# Reshaping a nanobody against nicotine blue oxidoreductase

The starting design is a nanobody, a single antibody domain, that lies across strands, helices and loops of its target, a nicotine blue oxidoreductase from Eubacteriales.

Target sequence: MGFPKQLLELGKRPLIRIVTENVLASAVDEVTVVTGFREDEVSAAIKDLPVKIIVNPHFRQGQGSSLSLGVKAINVNTTAFLVFMCDQPLISPSIINTVIREFKERRSMALRPLYQGMPGHPVIFSYSLTSELESLQGDEGAREVLKKLGNKVDYLTVQDEAVILDVDTPESYEKLKLMVFSSKKQIGSGIL

Starting nanobody: QVQLQESGGGLVQAGGSLRLSCAASGSISSLNGIGWYRQAPGKQRELVAHSSRRGFLNYADSVKGRFTISRDNAKNTVYLQMNSLKPEDTAVYYCNAFEADDDADITAYWGQGTQVTVSS

The two are predicted to dock like this:
Amino acid sequence: MGFPKQLLELGKRPLIRIVTENVLASAVDEVTVVTGFREDEVSAAIKDLPVKIIVNPHFRQGQGSSLSLGVKAINVNTTAFLVFMCDQPLISPSIINTVIREFKERRSMALRPLYQGMPGHPVIFSYSLTSELESLQGDEGAREVLKKLGNKVDYLTVQDEAVILDVDTPESYEKLKLMVFSSKKQIGSGIL
Amino acid sequence: QVQLQESGGGLVQAGGSLRLSCAASGSISSLNGIGWYRQAPGKQRELVAHSSRRGFLNYADSVKGRFTISRDNAKNTVYLQMNSLKPEDTAVYYCNAFEADDDADITAYWGQGTQVTVSS
């Protein structure tokens, strides 16, 4: 039982709903939410939204299993995917769209925003990296893929502090991660 | 560890120009990004212009068309050409760089700052 409820008072919406609505208002084509702890409560908070919900029965094994499960669900027609955490509700549709646009313009393998030299979210990945993320185990996260990419990671300096702001929960609540999937690419779009 | 030293600040009349320089103690071609921030009294530090290792430039909207970032890798120096200066550009200008290590951790480096004052 984490204390993310500090943000529930902002219009009485749970963090997962706030994040999901912001992502849906962006240029992404599909949204998938991977749930583990208290999956019934999470599903109820967002069941009316146009999202795919996947339950990870192995959520206690760590973030890597949830990320891997979400990535396996990505549509094969996908060109890129973004990973979001439910504890960053201030990330706006505008900043998400900027990340997507810059990723496409730079033809990146992966792109991560920075605010004043501090690395933030969301991180966007080329679809070609799905096998790398699918293989994550335990507490491994997207960072392990970024380490492997090394100099192939692009960094985007932004003015928006929201990319680094999270809700600090004093409870051992790190149980739910929002997994977000990708803009869909038709043949001939020419984006990448 | 990279050390950054700014120079070129000063007092200038509105509409004037200044060129800031930032000398790095090591190779700037190995950095993942290098550029400029500024901070006016009582305000948060804000991005001015930044150059990525791959050469992509990022400017704040408030300076687009007036400011130009460039680099000289041989001299390990980055420049900020500031034209059509406005009183609102008055601030301490900081050189900033960052690099990612093998663990994907980001280390940021900051200079000491140089004052730019634009009078009416």

Every structure and every change in binding described here is computed, and none is measured. Residues are numbered sequentially along each chain, without an antibody numbering scheme.

Target Tyr155 is a hub of the interface, touched by the nanobody's Asn32 from the CDR1 loop and by Phe98, Ala100 and Ile106 from CDR3. Also in CDR3, Asp103 and Asp105 form salt bridges with target Lys147 and Arg143, respectively. In CDR2, Arg54 pairs with target Asp154, and Phe56 rests against target Arg106. The framework joins in too, with Tyr37, Arg45 and Trp110 gathered around target Gln116.

Each mutant is made from the baseline, meaning the best design so far, and compared with it.

1. With isoleucine in place of Asn58, the nanobody is predicted to bind more weakly. In CDR2, Asn58 hydrogen bonds to the backbone of target Thr157, which a hydrocarbon side chain cannot do. Losing that bond may be the cost, but the mutant has no reliable pose in which to check.

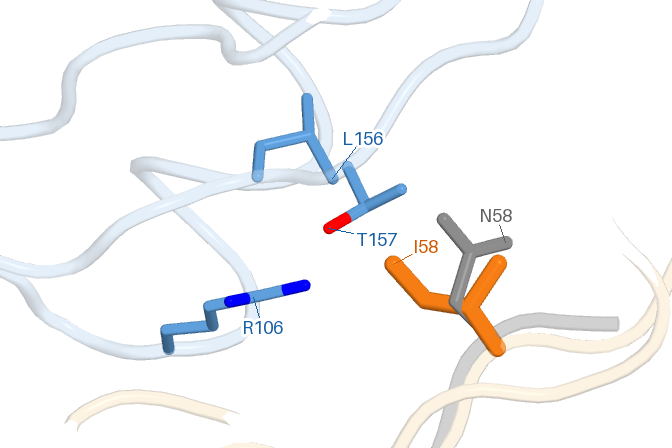
Isoleucine in place of Asn58 near target Arg106, Leu156 and Thr157, with the old side chain gray, the new one orange and target residues blue. Each close-up shows one of several predicted models, with close polar atoms joined by dashes; a bond that most other predictions lack is treated as absent in the text.

2. Glutamate in place of Asp102 leaves predicted binding about the same. Either acid at this CDR3 position only grazes target Lys147, so the extra length finds little to do. The nanobody's Arg53 loses its packing against target Asn151, and the starting design remains the baseline.

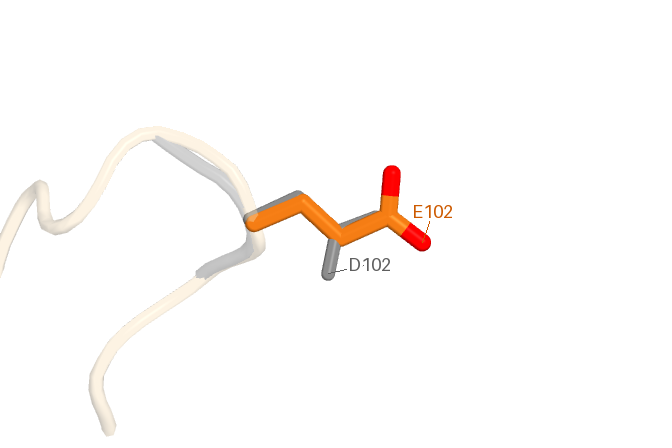
Glutamate in place of Asp102, with no target residue near enough to draw.

3. Glycine in place of Arg53 and leucine in place of Ala100 are together strongly disfavored by the calculation. Glycine removes the side chain that hydrogen bonds to target Asn151, while leucine may crowd the spot where alanine meets target Tyr155. Both explanations are inferences, since the mutant cannot be placed with confidence.

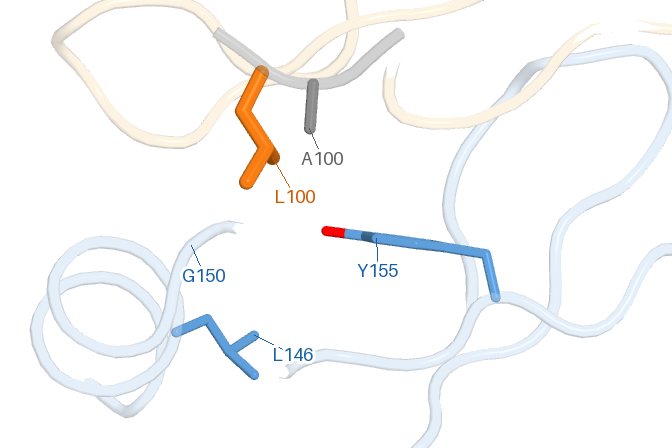
Leucine in place of Ala100, with target Leu146, Gly150 and Tyr155.

4. A mutant with arginine in place of His50, proline in place of Phe56 and tyrosine in place of Phe98 is predicted to bind far more weakly. All three original rings lie against the target: His50 on Thr157, Phe56 on Arg106, and Phe98 on Leu114 and Tyr155. Adding a charge, a backbone constraint and a hydroxyl could disturb that packing, but no dependable pose emerges to show which matters.

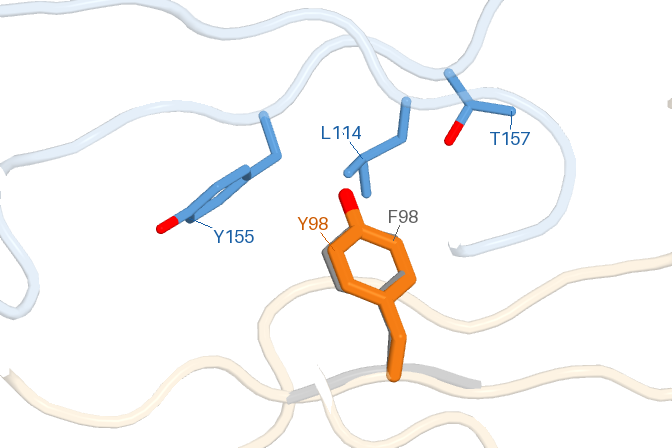
Tyrosine in place of Phe98, laid onto the baseline pose beside target Leu114, Tyr155 and Thr157.

5. Threonine in place of Arg54, tyrosine in place of Phe56 and leucine in place of Ile106 weaken predicted binding sharply. Threonine cannot keep the salt bridge to target Asp154. The other substitutions alter side chains that rest on target Arg106, Pro119 and Tyr155, and with the mutant's position uncertain, their share is unknown.

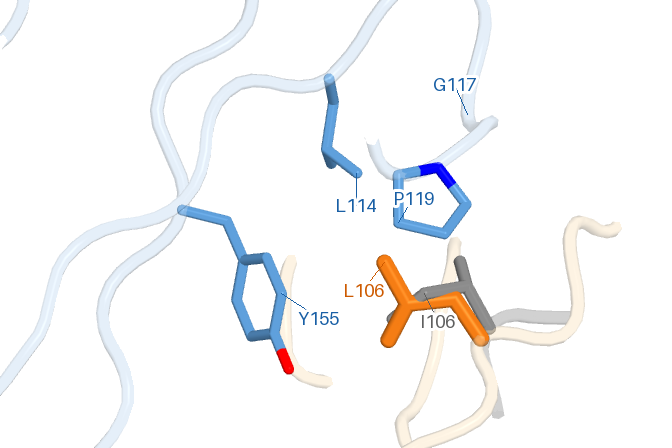
Leucine in place of Ile106, among target Leu114, Gly117, Pro119 and Tyr155.

6. Asparagine in place of both Ser52 and Arg54, with leucine in place of Phe98, is heavily disfavored by the calculation. Ser52 has little contact to lose, but Arg54 holds both target Asp154 and the backbone of target Arg106. A short, neutral asparagine seems a poor stand-in, though there is no trustworthy structure to confirm this.

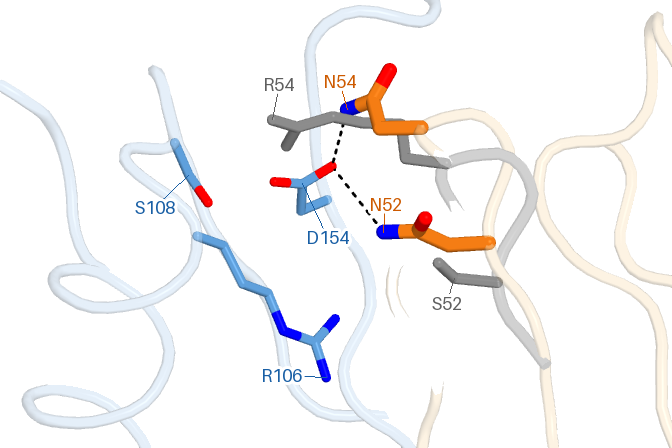
Asparagine in place of Arg54 and of Ser52, near target Arg106, Ser108 and Asp154.

7. Methionine in place of Asn32 and glutamine in place of Ala104 make no clear difference to predicted binding. Met32 still touches target Tyr155, and Gln104 reaches far enough to hydrogen bond to it. Elsewhere, hydrogen bonds to target Gln116 and Asn151 disappear, as does the packing of the nanobody's Ala100. Gains and losses may cancel, and neither substitution is kept.

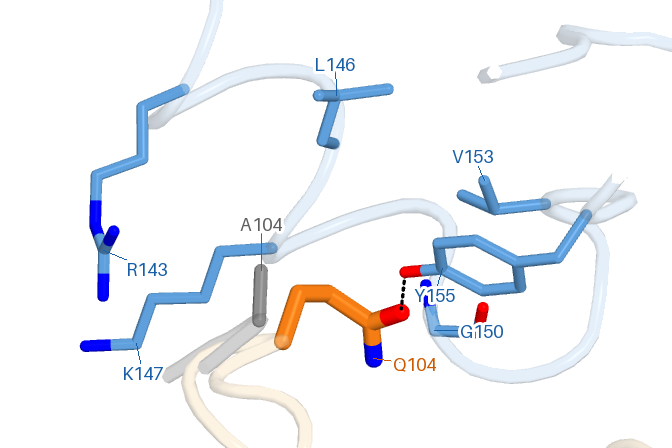
Glutamine in place of Ala104, with target residues including Leu146, Lys147, Gly150 and Tyr155.

8. With isoleucine in place of Asn58, glutamate in place of Asp102 and valine in place of Ile106, the nanobody is predicted to bind more tightly. Ile58 finds a nonpolar partner in target Leu156, and the smaller Val106 touches target Leu114 as well as Pro119 and Tyr155. The backbone of nanobody Ala104 gains a hydrogen bond to target Arg112, although the framework's hydrogen bonds to target Gln116 are lost. Since the first two substitutions do not help singly, valine may let CDR3 settle differently, but it is never tested alone. All three enter the baseline.

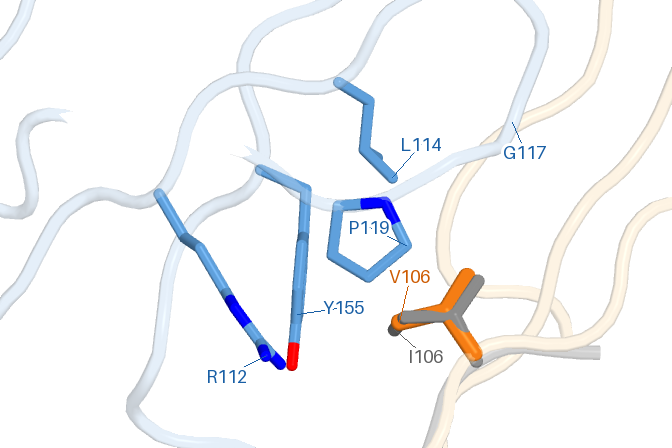
Valine in place of Ile106, with target Arg112, Leu114, Gly117, Pro119 and Tyr155.

9. Aspartate in place of Ser52 is favored by the calculation. Where serine only brushes target Arg106, the new carboxylate forms a salt bridge with it. That attraction appears to outweigh the nearby negative charge of target Asp154. The backbone of nanobody Arg45 also regains its hydrogen bond to target Gln116, and Asp52 is carried forward.

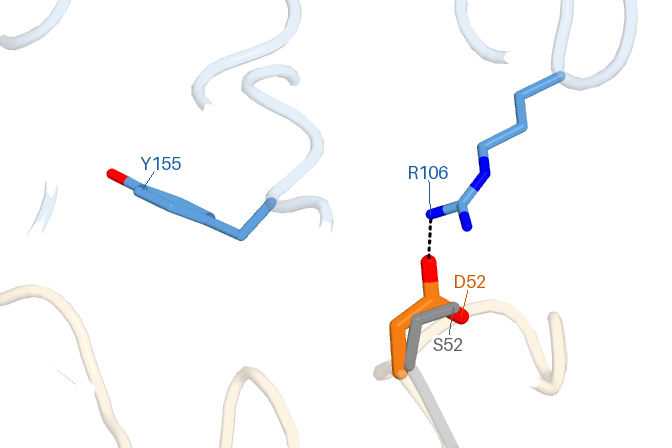
Aspartate in place of Ser52, beside target Arg106 and Tyr155.

10. Combining glutamine in place of Asp52, histidine in place of Arg54 and tyrosine in place of Phe98 gives much weaker predicted binding. The baseline's CDR2 offers opposite charges to target Arg106 and Asp154, and neutral glutamine and mostly neutral histidine would give up both pairings. This is a plausible cause, though the model settles on no convincing arrangement.

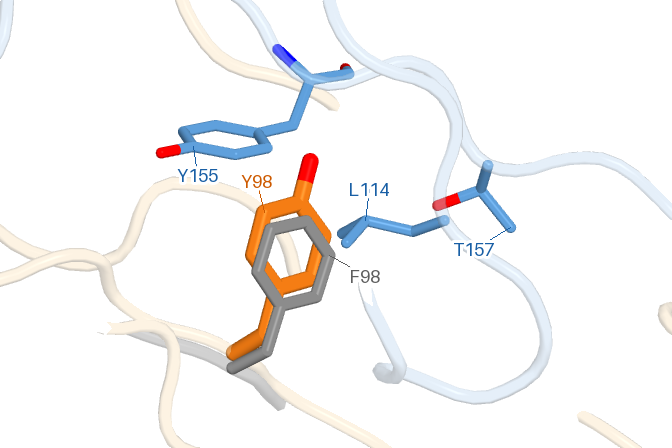
Tyrosine in place of Phe98, with target Leu114, Tyr155 and Thr157.

11. Combining aspartate in place of Asn32 and valine in place of Phe98 gives tighter predicted binding. Asp32 stays against target Tyr155, while the compact Val98 leaves that ring, keeps target Leu114 and picks up target Gly117. Nanobody Arg53 loses its hydrogen bond to target Asn151. These contacts do not clearly explain the gain, and the pair joins the baseline together.

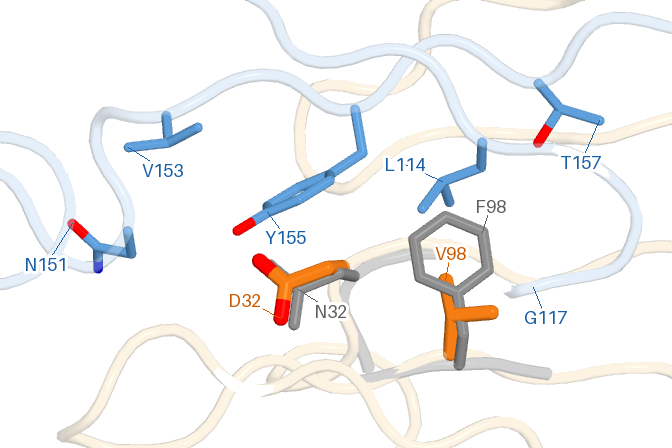
Valine in place of Phe98 and aspartate in place of Asn32, with target residues including Leu114, Gly117, Asn151 and Tyr155.

12. Isoleucine in place of Asp32 with leucine in place of Val106 is disfavored by the calculation. Both positions keep their partners, but other parts of CDR3 let go: Ala100 of target Tyr155, and Ala104 of target Arg112 and Leu146. The added bulk may nudge the loop out of its seat.

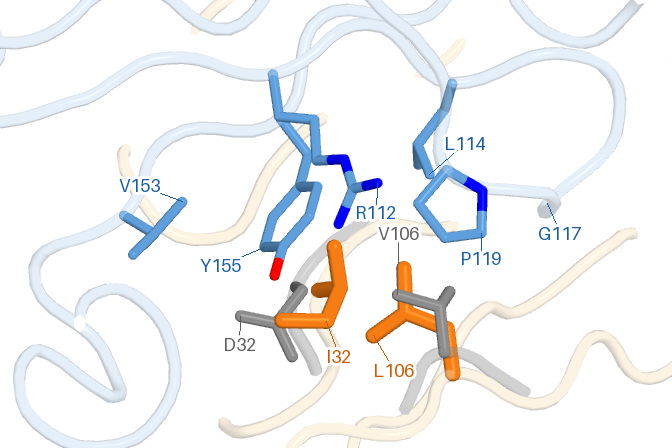
Leucine in place of Val106 and isoleucine in place of Asp32, with target residues including Arg112, Pro119 and Tyr155.

13. A mutant carrying serine in place of Asp52, tyrosine in place of Phe56 and glycine in place of Ala104 is predicted to bind much more weakly. Tyr56 still lies against target Arg106, but Ser52 gives up the salt bridge to it. Gly104, lacking alanine's methyl group, loses the packing on target Leu146 and Lys147, along with the bond to target Arg112. Losses in both loops probably add up.

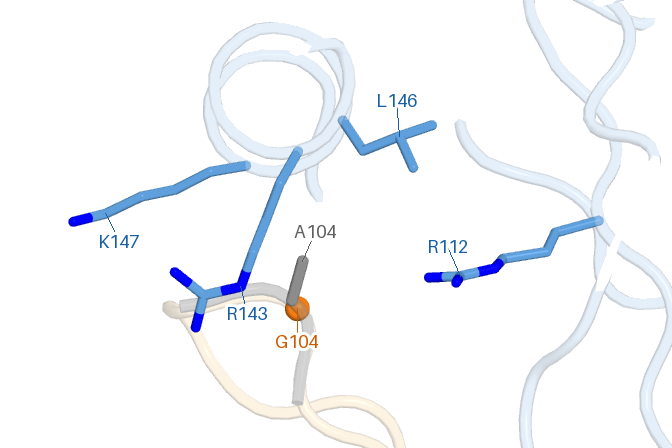
Glycine in place of Ala104, near target Arg112, Arg143, Leu146 and Lys147.

14. Leucine in place of Phe56 and phenylalanine in place of Ile58 are strongly disfavored by the calculation. Leu56 maintains contact with target Arg106, but Phe58 leaves target Leu156 and finds no lasting partner, suggesting that a nonpolar side chain also needs a suitable shape here. Contacts with target Asn151, Gly117 and Arg112 fall away too.

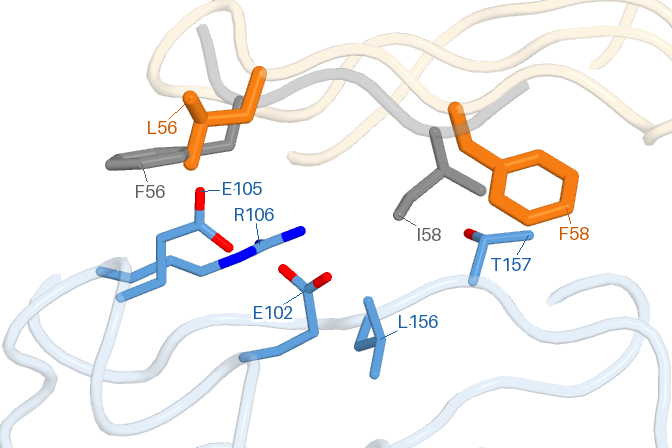
Phenylalanine in place of Ile58 and leucine in place of Phe56, with target Glu102, Glu105, Arg106, Leu156 and Thr157.

15. With glutamate in place of Arg54 and glutamine in place of Glu102, predicted binding weakens. Position 102 stays on the fringe, so the charge reversal is the likelier cause. Glu54 would be repelled by target Asp154, and it makes no consistent contact with the target. The bond from nanobody Ala104 to target Arg112 is also lost.

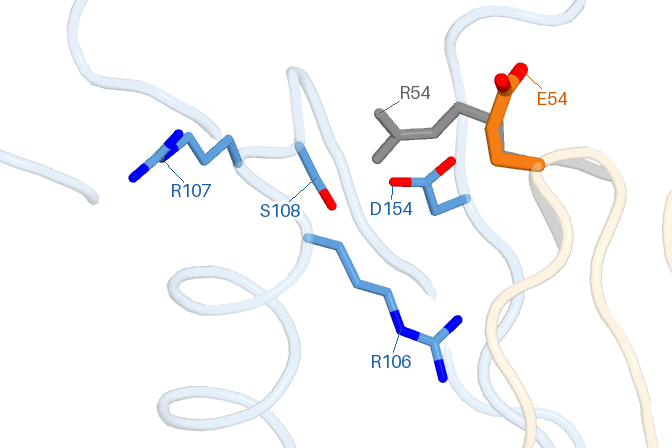
Glutamate in place of Arg54, near target Arg106, Arg107, Ser108 and Asp154.

16. Tryptophan in place of Asp52, leucine in place of Ala100 and glutamine in place of Asp105 yield a nanobody predicted to bind far more weakly. These substitutions remove the acids paired with target Arg106 and Arg143 and add bulk beside target Tyr155. Any of them could hurt, and the modelled complex is too uncertain to tell them apart.

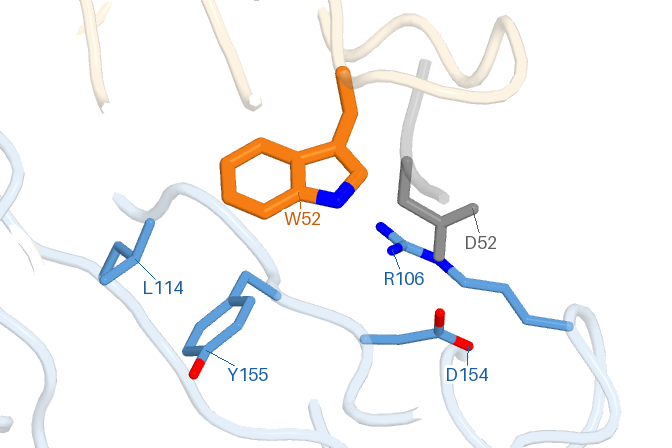
Tryptophan in place of Asp52, with target Arg106, Leu114, Asp154 and Tyr155.

17. Isoleucine in place of Arg54 plus serine in place of Ala104 brings a large drop in predicted binding. Ile54 has no polar group to replace arginine's bonds and does not stay in contact. Ser104 hydrogen bonds to the backbone of target Leu146 but loses target Arg112 and Lys147, so the new bond appears to be little compensation.

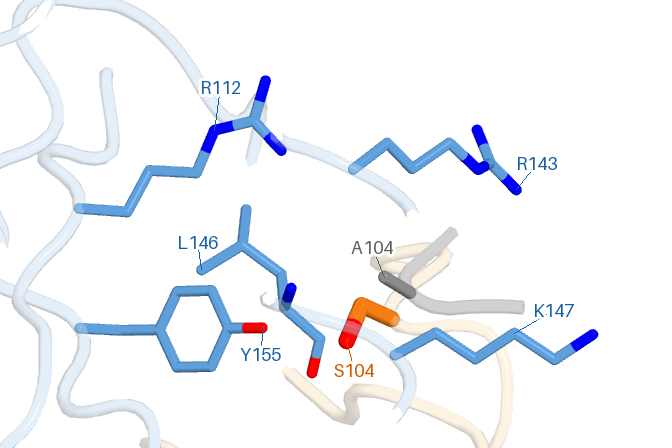
Serine in place of Ala104, among target Arg112, Arg143, Leu146, Lys147 and Tyr155.

18. Proline in place of Ile58 with leucine in place of Asp105 is heavily disfavored by the calculation. Pro58 gives up target Leu156 and only skims target Thr157. Leu105 rests against target Arg143 but cannot answer its charge, probably a poor trade for a salt bridge. Nanobody Ala104 again loses its bond to target Arg112.

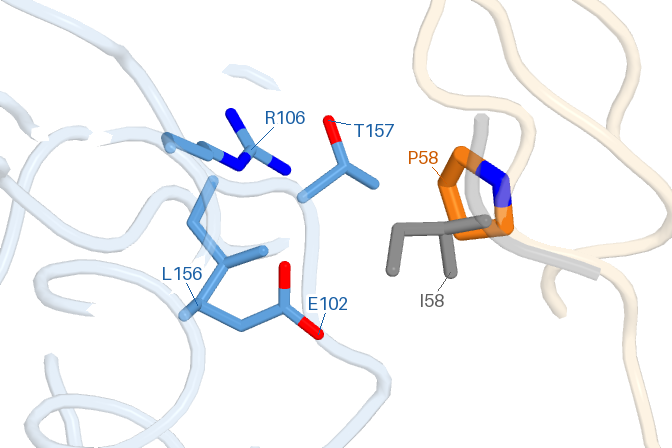
Proline in place of Ile58, near target Glu102, Arg106, Leu156 and Thr157.

The best design is mutant 11, which carries Asp32, Asp52, Ile58, Val98, Glu102 and Val106. It is predicted to bind far more tightly than the starting nanobody, and its interface is modelled with confidence.

Final nanobody: QVQLQESGGGLVQAGGSLRLSCAASGSISSLDGIGWYRQAPGKQRELVAHSDRRGFLIYADSVKGRFTISRDNAKNTVYLQMNSLKPEDTAVYYCNAVEADEDADVTAYWGQGTQVTVSS

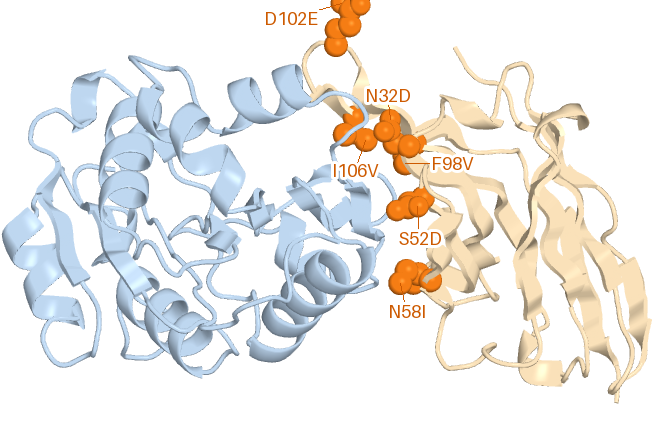
The whole final complex, with the target pale blue, the nanobody pale orange and the side chains that differ from the start as orange spheres.

Against this target, the predictions favor matched charges. In CDR2, Asp52 faces target Arg106 and Arg54 faces target Asp154, while in CDR3, Asp103 and Asp105 meet target Lys147 and Arg143. Asp52 has the cleanest support, because it helps as a lone substitution. Every mutant that replaces Arg54 or Asp105 is disfavored, though each has other changes as well.

For packing, the predictions favor compact nonpolar side chains in CDR3: Val98 on target Leu114 and Gly117, Ala100 and Val106 around target Tyr155, and Ala104 on target Leu146 and Lys147, its backbone bonded to target Arg112. Asp32 in CDR1 also touches target Tyr155, and the framework stays around target Gln116. CDR2 adds Phe56 against target Arg106 and Ile58 against target Leu156, although that isoleucine is favored only in combination.

The calculations argue against neutralizing or reversing the nanobody's paired charges. More tentatively, since these substitutions come in groups, they argue against leucine at positions 100 or 106, tyrosine at 98, phenylalanine or proline at 58, and replacing Phe56. The backbone bond of Ala104 is also worth watching, as several disfavored mutants lose it even when their substitutions lie elsewhere.